# Nanobody mutations against an Archaeoglobaceae polymer-forming cytoskeletal protein

The target was a polymer-forming cytoskeletal protein from Archaeoglobaceae, possibly a single domain of it.

Target sequence: MKKYRLSRDRKTLIVAKDSIVDKHLRFEGSILAGIMATFWGNVEAKEVRLAGRNFVGGDIICKRAIVGPKTEFGRIVASGNVVIFPKCKGRYVQADSVIIKEGCVIGAVRANRIIIDGLAKIGQLEGGKIIASREL

Starting nanobody, numbered sequentially along the chain: EVQLVESGGGVVQPGGSLRLSCAASGFTVSDYHMAWYRQAAGIERELIAAISYTGFTTYVDSVKGRFTISRDNSENTMYLQMNSLRAEDTGLYYCATRIRIEDFITRAYWGQGTLVTVSS

Computed backbone of the complex, before any changes:
Amino acid sequence: MKKYRLSRDRKTLIVAKDSIVDKHLRFEGSILAGIMATFWGNVEAKEVRLAGRNFVGGDIICKRAIVGPKTEFGRIVASGNVVIFPKCKGRYVQADSVIIKEGCVIGAVRANRIIIDGLAKIGQLEGGKIIASREL
Amino acid sequence: EVQLVESGGGVVQPGGSLRLSCAASGFTVSDYHMAWYRQAAGIERELIAAISYTGFTTYVDSVKGRFTISRDNSENTMYLQMNSLRAEDTGLYYCATRIRIEDFITRAYWGQGTLVTVSS
Repeated sequence: MKKYRLSRDRKTLIVAKDSIVDKHLRFEGSILAGIMATFWGNVEAKEVRLAGRNFVGGDIICKRAIVGPKTEFGRIVASGNVVIFPKCKGRYVQADSVIIKEGCVIGAVRANRIIIDGLAKIGQLEGGKIIASREL
Repeated sequence: EVQLVESGGGVVQPGGSLRLSCAASGFTVSDYHMAWYRQAAGIERELIAAISYTGFTTYVDSVKGRFTISRDNSENTMYLQMNSLRAEDTGLYYCATRIRIEDFITRAYWGQGTLVTVSS
């Protein structure tokens, strides 16, 4: 199977599951990464969606990001919304709005709105509105 | 100034082992992702193993289980232990890293390579 596939409308670059991407990846549109794909450079797109169990060693630079569960990332710098699914680990998230799910460990988060949905370990929070929920 | 110097290549019989070294200067190996690439004759350089600054490692399928990437921070050196060598492992082996030079911009640095020949 090819490492990269372009959607029919040419607006989505699909990175196959288990792929190893050792170069910087930039796409004018959406990048959809399959399960366990790893990125050893930067990932830049309008939207970045990681299916889960991914590794991103470089920066994620985008408008919006969805980070699937059990993903390790370095820095996310987004102009819009970021959703981080359970059990992710990362160094830094900057966004307009961020939702952080159960079990995440993140060094620092900077956003206008921060929603923590479950138990998470966040080293530093900086935001205009911070909403945390409690576990059951 | 950033420099990477590979060593440890040589001629070895199939089934043998070699340990490659990548001595680094001008940066600290534990602060950056590092990788080994291999180039066989007439083929583009391919990534075969990488190690992140947190110690996460990845390997291509053709070397998984036979090669081990590691680093020694006190010696500022990365290693590639190559076991169960095969003829198809013959090639020029490079170490590489990416170092941030500006926000969102990195530069790739390469060693000069060390030759590994696997022949009977």

Structures and binding outcomes alike came from prediction, and nothing was measured.

## Candidate 1: S52A, R100Y, D103E

In the starting nanobody, Ser52 of CDR2 lay against target Phe55, while Arg100 and Asp103 of CDR3 formed salt bridges with target Asp59 and Arg75, respectively. With all three mutated, the modelled interface deteriorated sharply. No reliable pose emerged; disturbed charge pairing was a plausible cause, but the mutations were not separated.

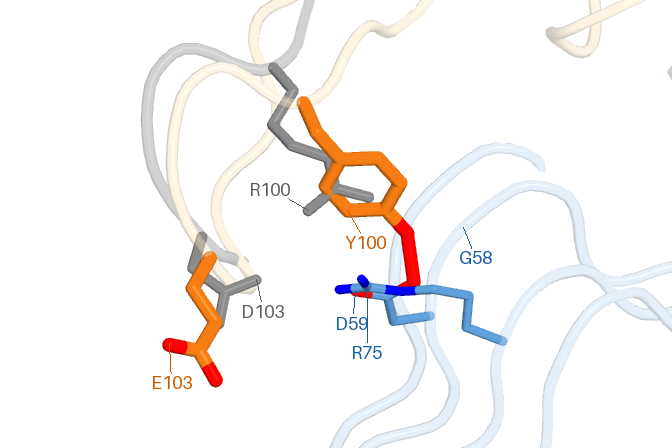
R100Y and D103E near target Gly58, Asp59 and Arg75, with old side chains gray, new ones orange and target residues blue. In every panel, a dashed line is a polar contact in that particular model; the text follows the consensus of the predictions, so the two can differ.

## Candidate 2: D31K, S52A

S52A again removed the hydroxyl beside target Phe55, this time with a charge reversal at CDR1 Asp31, which had no stable contact. The candidate was predicted to bind better and became the parent. Ala52 packed against both Trp40 and Phe55 of the target, suggesting that this aromatic patch preferred a small nonpolar neighbour. Lys31 found no partner, though its contribution could not be excluded, and binder Arg100 came close to the like-charged target Arg91.

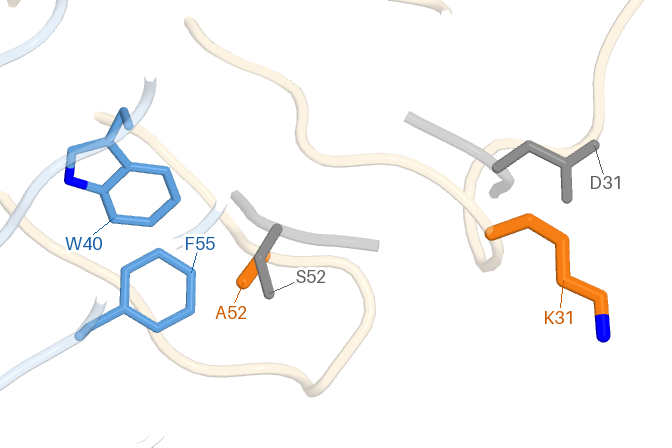
S52A and D31K, with target Trp40 and Phe55.

## Candidate 3: D103R

This mutation reversed the charge of binder Asp103, the partner of target Arg75. Predicted binding was essentially unchanged, and the parent was kept. Arg103 lost the salt bridge and sat near Arg75's positive charge, but made a backbone hydrogen bond to that residue, which may have compensated.

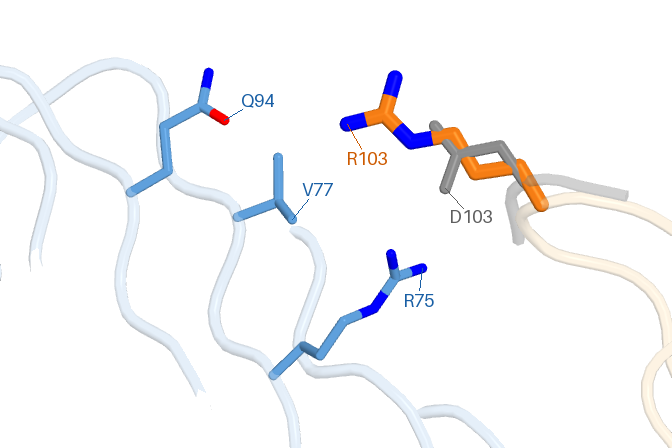
D103R beside target Arg75, Val77 and Gln94.

## Candidate 4: F56Y, R98L, F104D

The parent's CDR2 Phe56 covered target Thr38, Trp40 and Phe55. In CDR3, Arg98 hydrogen-bonded to the backbone of target Asp22, while Phe104 rested on target Asp59, Ile61 and Val77 and made a backbone hydrogen bond to Asn42.

The triple mutant was predicted to bind worse. It adopted a different pose, with Tyr56 disengaged, Leu98 on the patch Phe56 had covered, and Asp104 against target Arg53 and salt-bridged to Lys70. A carboxylate probably suited Phe104's partly hydrophobic, partly acidic site poorly.

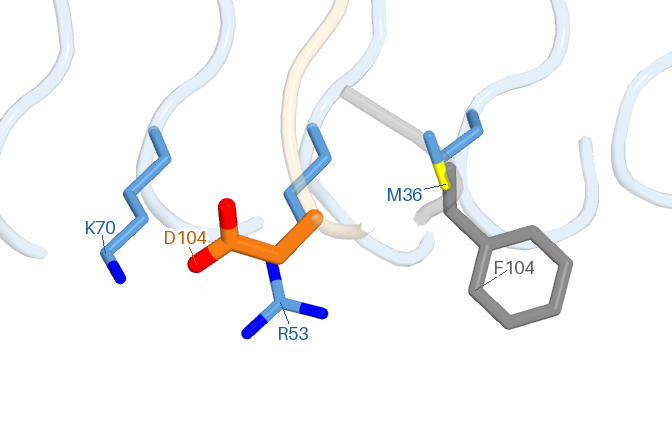
F104D with target Met36, Arg53 and Lys70, the parent superposed on the candidate's pose.

## Candidate 5: F104W

Here the only change was a larger ring at binder Phe104, over target Asp59, Ile61 and Val77. Predicted binding was much worse, and the nanobody could not be placed with confidence. Tryptophan is also aromatic, so its size or shape was the likely problem on these target strands.

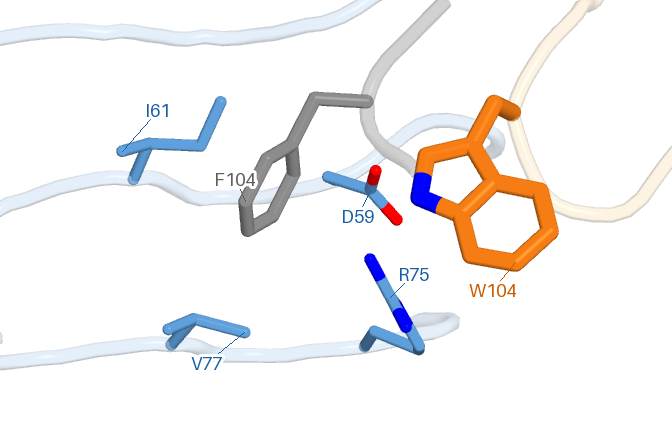
F104W laid onto the parent's pose, with target Asp59, Ile61, Arg75 and Val77.

## Candidate 6: I51L, F56M

Both mutations fell in CDR2, where Ile51 only grazed target Trp40 and Phe56 lay across Thr38, Trp40 and Phe55. The modelled interface deteriorated severely, leaving no dependable pose. Flexible methionine may have been a poor substitute for a flat ring, although Leu51 could also have shifted the loop.

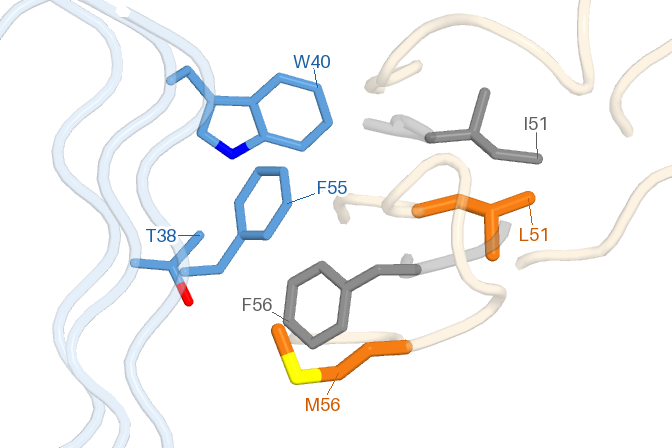
F56M and I51L near target Thr38, Trp40 and Phe55.

## Candidate 7: F56M, D103E, F104V

This candidate replaced the Phe56 ring on the target's aromatic patch, lengthened Asp103 opposite target Arg75, and shortened Phe104 over target Ile61 and Val77. It was predicted to bind far worse. No convincing complex formed, plausibly because two packing rings had gone at once.

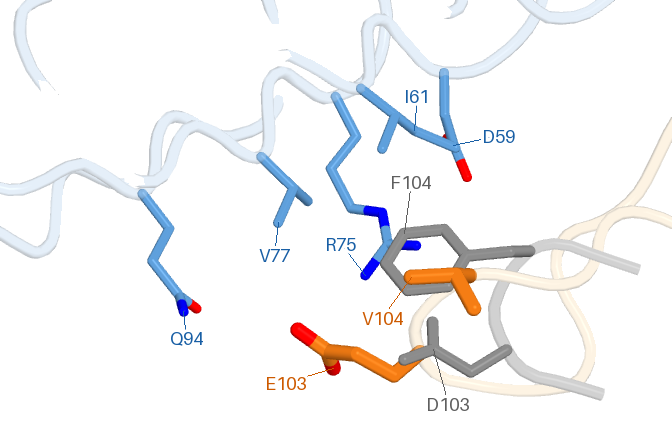
F104V and D103E with target Asp59, Ile61, Arg75, Val77 and Gln94.

## Candidate 8: H33L

His33 in CDR1 packed against target Trp40 and Gly57 and hydrogen-bonded to the Gly57 backbone. Leucine here caused a large deterioration in the modelled interface, and the pose became uncertain. Its side chain cannot hydrogen-bond, so the site probably needed histidine's combination of flatness and polarity.

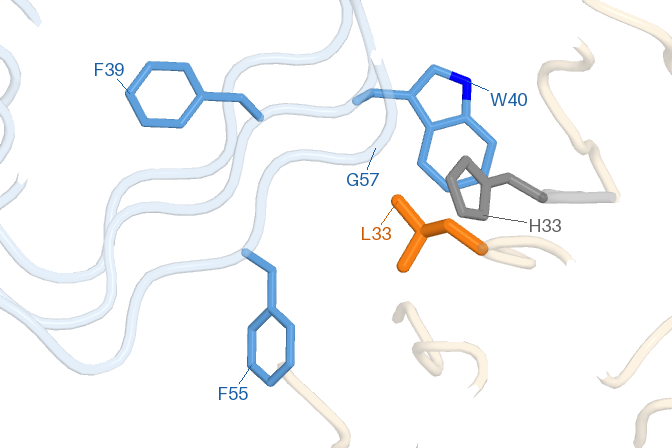
H33L among target Phe39, Trp40, Phe55 and Gly57.

## Candidate 9: Y53W, F56L

In CDR2, Tyr53 leaned on target Arg91 and hydrogen-bonded to it, while Phe56 sat on the aromatic patch. Mutating both made predicted binding much worse. With no trustworthy pose to inspect, either the added bulk at position 53 or the missing ring at 56 could have been responsible.

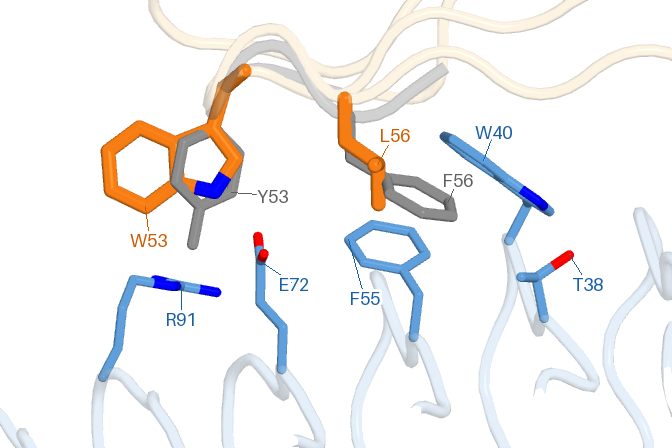
Y53W and F56L laid onto the parent's pose, with target Thr38, Trp40, Phe55, Glu72 and Arg91.

## Candidate 10: T57I

Binder Thr57, next to Phe56 in CDR2, had no lasting contact with the target. With isoleucine the modelled interface improved, and this candidate became the parent. Ile57 had no lasting contact either, so the contacts did not explain the gain; an effect on the loop's conformation was one possibility.

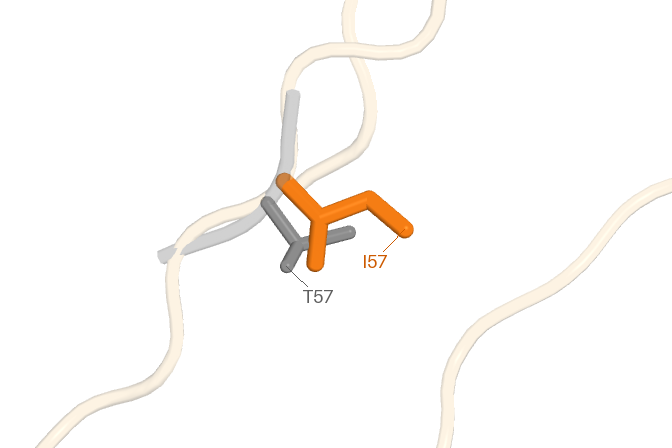
T57I, with no target residue near enough to be drawn.

## Candidate 11: R98H, R100Y

In the new parent, Arg98 hydrogen-bonded to the backbones of target Asp22 and Trp40. Arg100 paired with target Asp59, close to the positive charges of Arg75 and Arg91. Without these two CDR3 arginines, the nanobody was predicted to bind far worse and had no well-defined pose. The rings probably could not reproduce arginine's reach and charge.

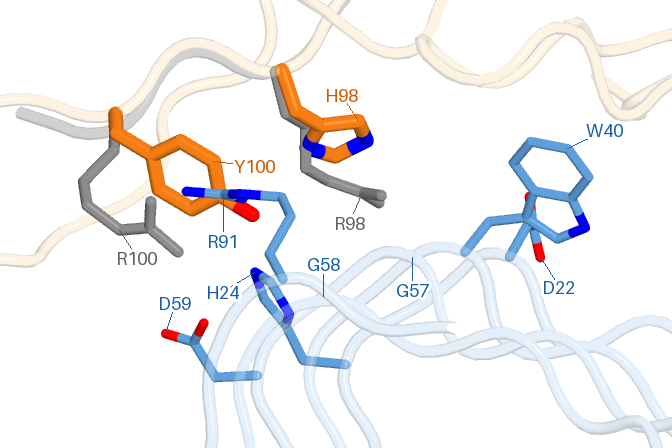
R100Y and R98H laid onto the parent's pose, with target Asp22, His24, Trp40, Gly57, Gly58, Asp59 and Arg91.

## Candidate 12: Y53R, F56R, F104D

Charges replaced three binder aromatics: Tyr53, bonded to target Arg91; Phe56, on the aromatic patch; and Phe104, over target Asp59, Ile61 and Val77. The modelled interface deteriorated. The nanobody docked differently, with Arg53 unengaged and Arg56 and Asp104 bridging to target Asp22 and Lys70, respectively. These ion pairs apparently did not make up for the lost packing.

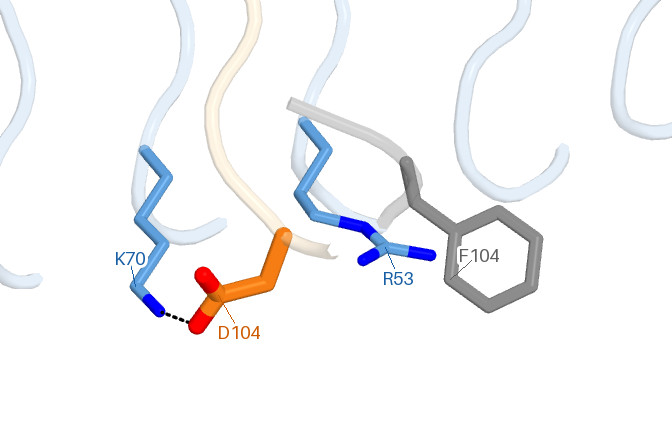
F104D with target Arg53 and Lys70, the parent superposed on the candidate's pose.

## Candidate 13: Y53F, F56L, Y59L

Within CDR2, Tyr53 hydrogen-bonded to target Arg91, Phe56 covered the aromatic patch, and Tyr59 just brushed target Ile20. Predicted binding became much worse when all three were changed, and no pose could be trusted. The result fitted a need for Phe56, although the lost tyrosines might also have mattered.

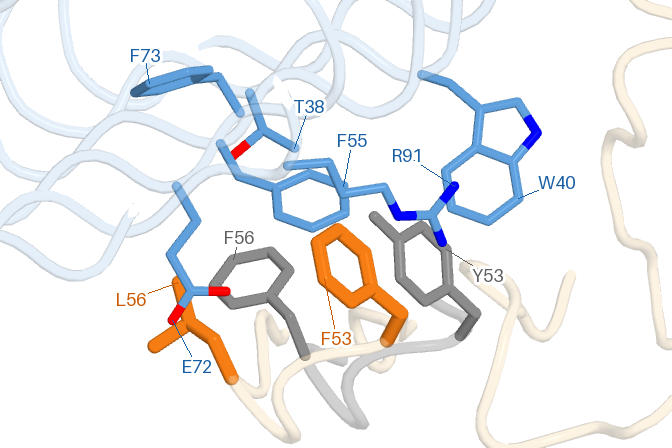
F56L and Y53F with target Thr38, Trp40, Phe55, Glu72, Phe73 and Arg91.

## Candidate 14: A52Y, T54I, R98L

Binder Ala52 nestled against target Trp40 and Phe55, Thr54 hydrogen-bonded to target Glu72, and Arg98 held the target backbone at Asp22 and Trp40. A steep deterioration of the modelled interface followed these mutations, with no credible pose. Tyrosine may have crowded the alanine's site, and neither aliphatic side chain could keep the hydrogen bonds.

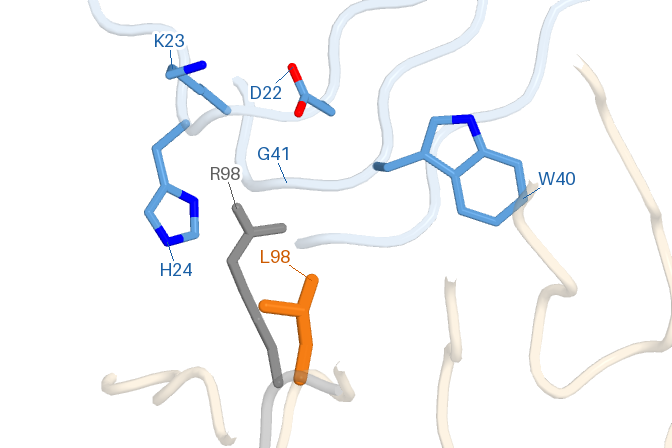
R98L laid onto the parent's pose, with target Asp22, Lys23, His24, Trp40 and Gly41.

## Candidate 15: R100L

Binder Arg100 had a mixed environment, salt-bridged to target Asp59 but near Arg75 and Arg91. The leucine variant was predicted to bind worse. Leu100 scarcely reached target Gly57, and other contacts loosened: binder Thr54 no longer packed against Glu72, nor Phe104 against Val77, and Arg98 lost its bond to the Trp40 backbone. Arginine therefore seemed to help seat the wider interface despite the nearby like charges.

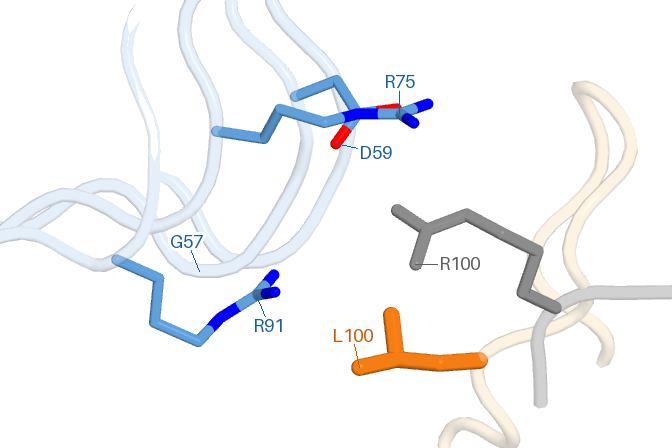
R100L with target Gly57, Asp59, Arg75 and Arg91.

## Candidate 16: Y32H, A35Y, T54S

Neither Tyr32 nor Ala35 in CDR1 touched the target consistently, whereas CDR2 Thr54 packed against target Glu72 and hydrogen-bonded to it. The modelled interface improved, and all three mutations were kept. Tyr35 now reached target Trp40, His32 stayed out of contact, and Ser54 retained the hydrogen bond without the packing. Binder Thr106 lost a hydrogen bond to target His24. The added ring against Trp40 was a plausible source of the gain, but it was never tested alone.

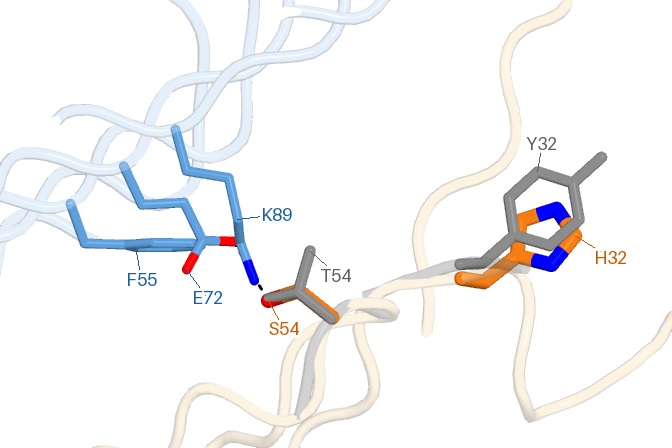
T54S and Y32H with target Phe55, Glu72 and Lys89.

## The final design: D31K, Y32H, A35Y, S52A, T54S, T57I

Candidate 16 was the best overall, with a confidently modelled interface, and was predicted to bind far better than the starting nanobody.

Final sequence: EVQLVESGGGVVQPGGSLRLSCAASGFTVSKHHMYWYRQAAGIERELIAAIAYSGFITYVDSVKGRFTISRDNSENTMYLQMNSLRAEDTGLYYCATRIRIEDFITRAYWGQGTLVTVSS

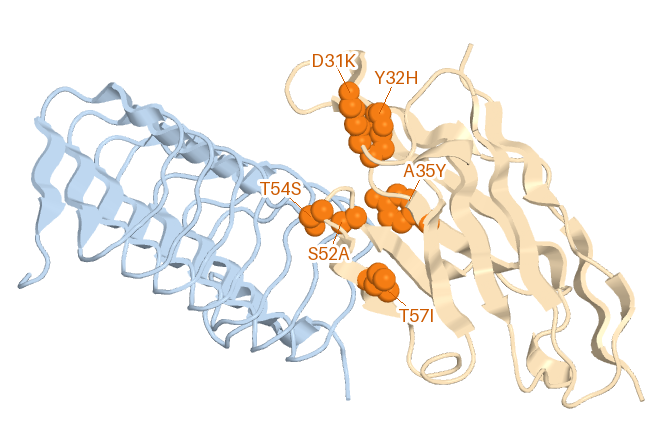
The final complex, with the target pale blue, the binder pale orange and side chains that differ from the start as orange spheres.

## What the predictions favored

The predictions favored close packing around target Trp40 and Phe55, supplied by rings at binder His33, Tyr35 and Phe56 and by small side chains at Ala50, Ala52 and Thr58. A second anchor was binder Phe104 on target Asp59, Ile61 and Val77. Single mutations supported keeping His33, Phe104 and Arg100, although Arg100's salt bridge was not evident in the final model. Every replacement of Phe56 or Arg98 also fared worse, but always alongside other mutations.

Around these anchors, the favored design placed hydrogen-bonding groups: Arg98 to the target backbone, framework Tyr37 to target Asp22, and a small hydroxyl residue at position 54 to target Glu72. Binder Tyr53 rested on target Arg91, and Asp103 paired with Arg75, though arginine was tolerated in place of that aspartate. The models argued against enlarging Phe104, putting leucine at position 33 or 100, and trading the interface rings for aliphatic or charged side chains.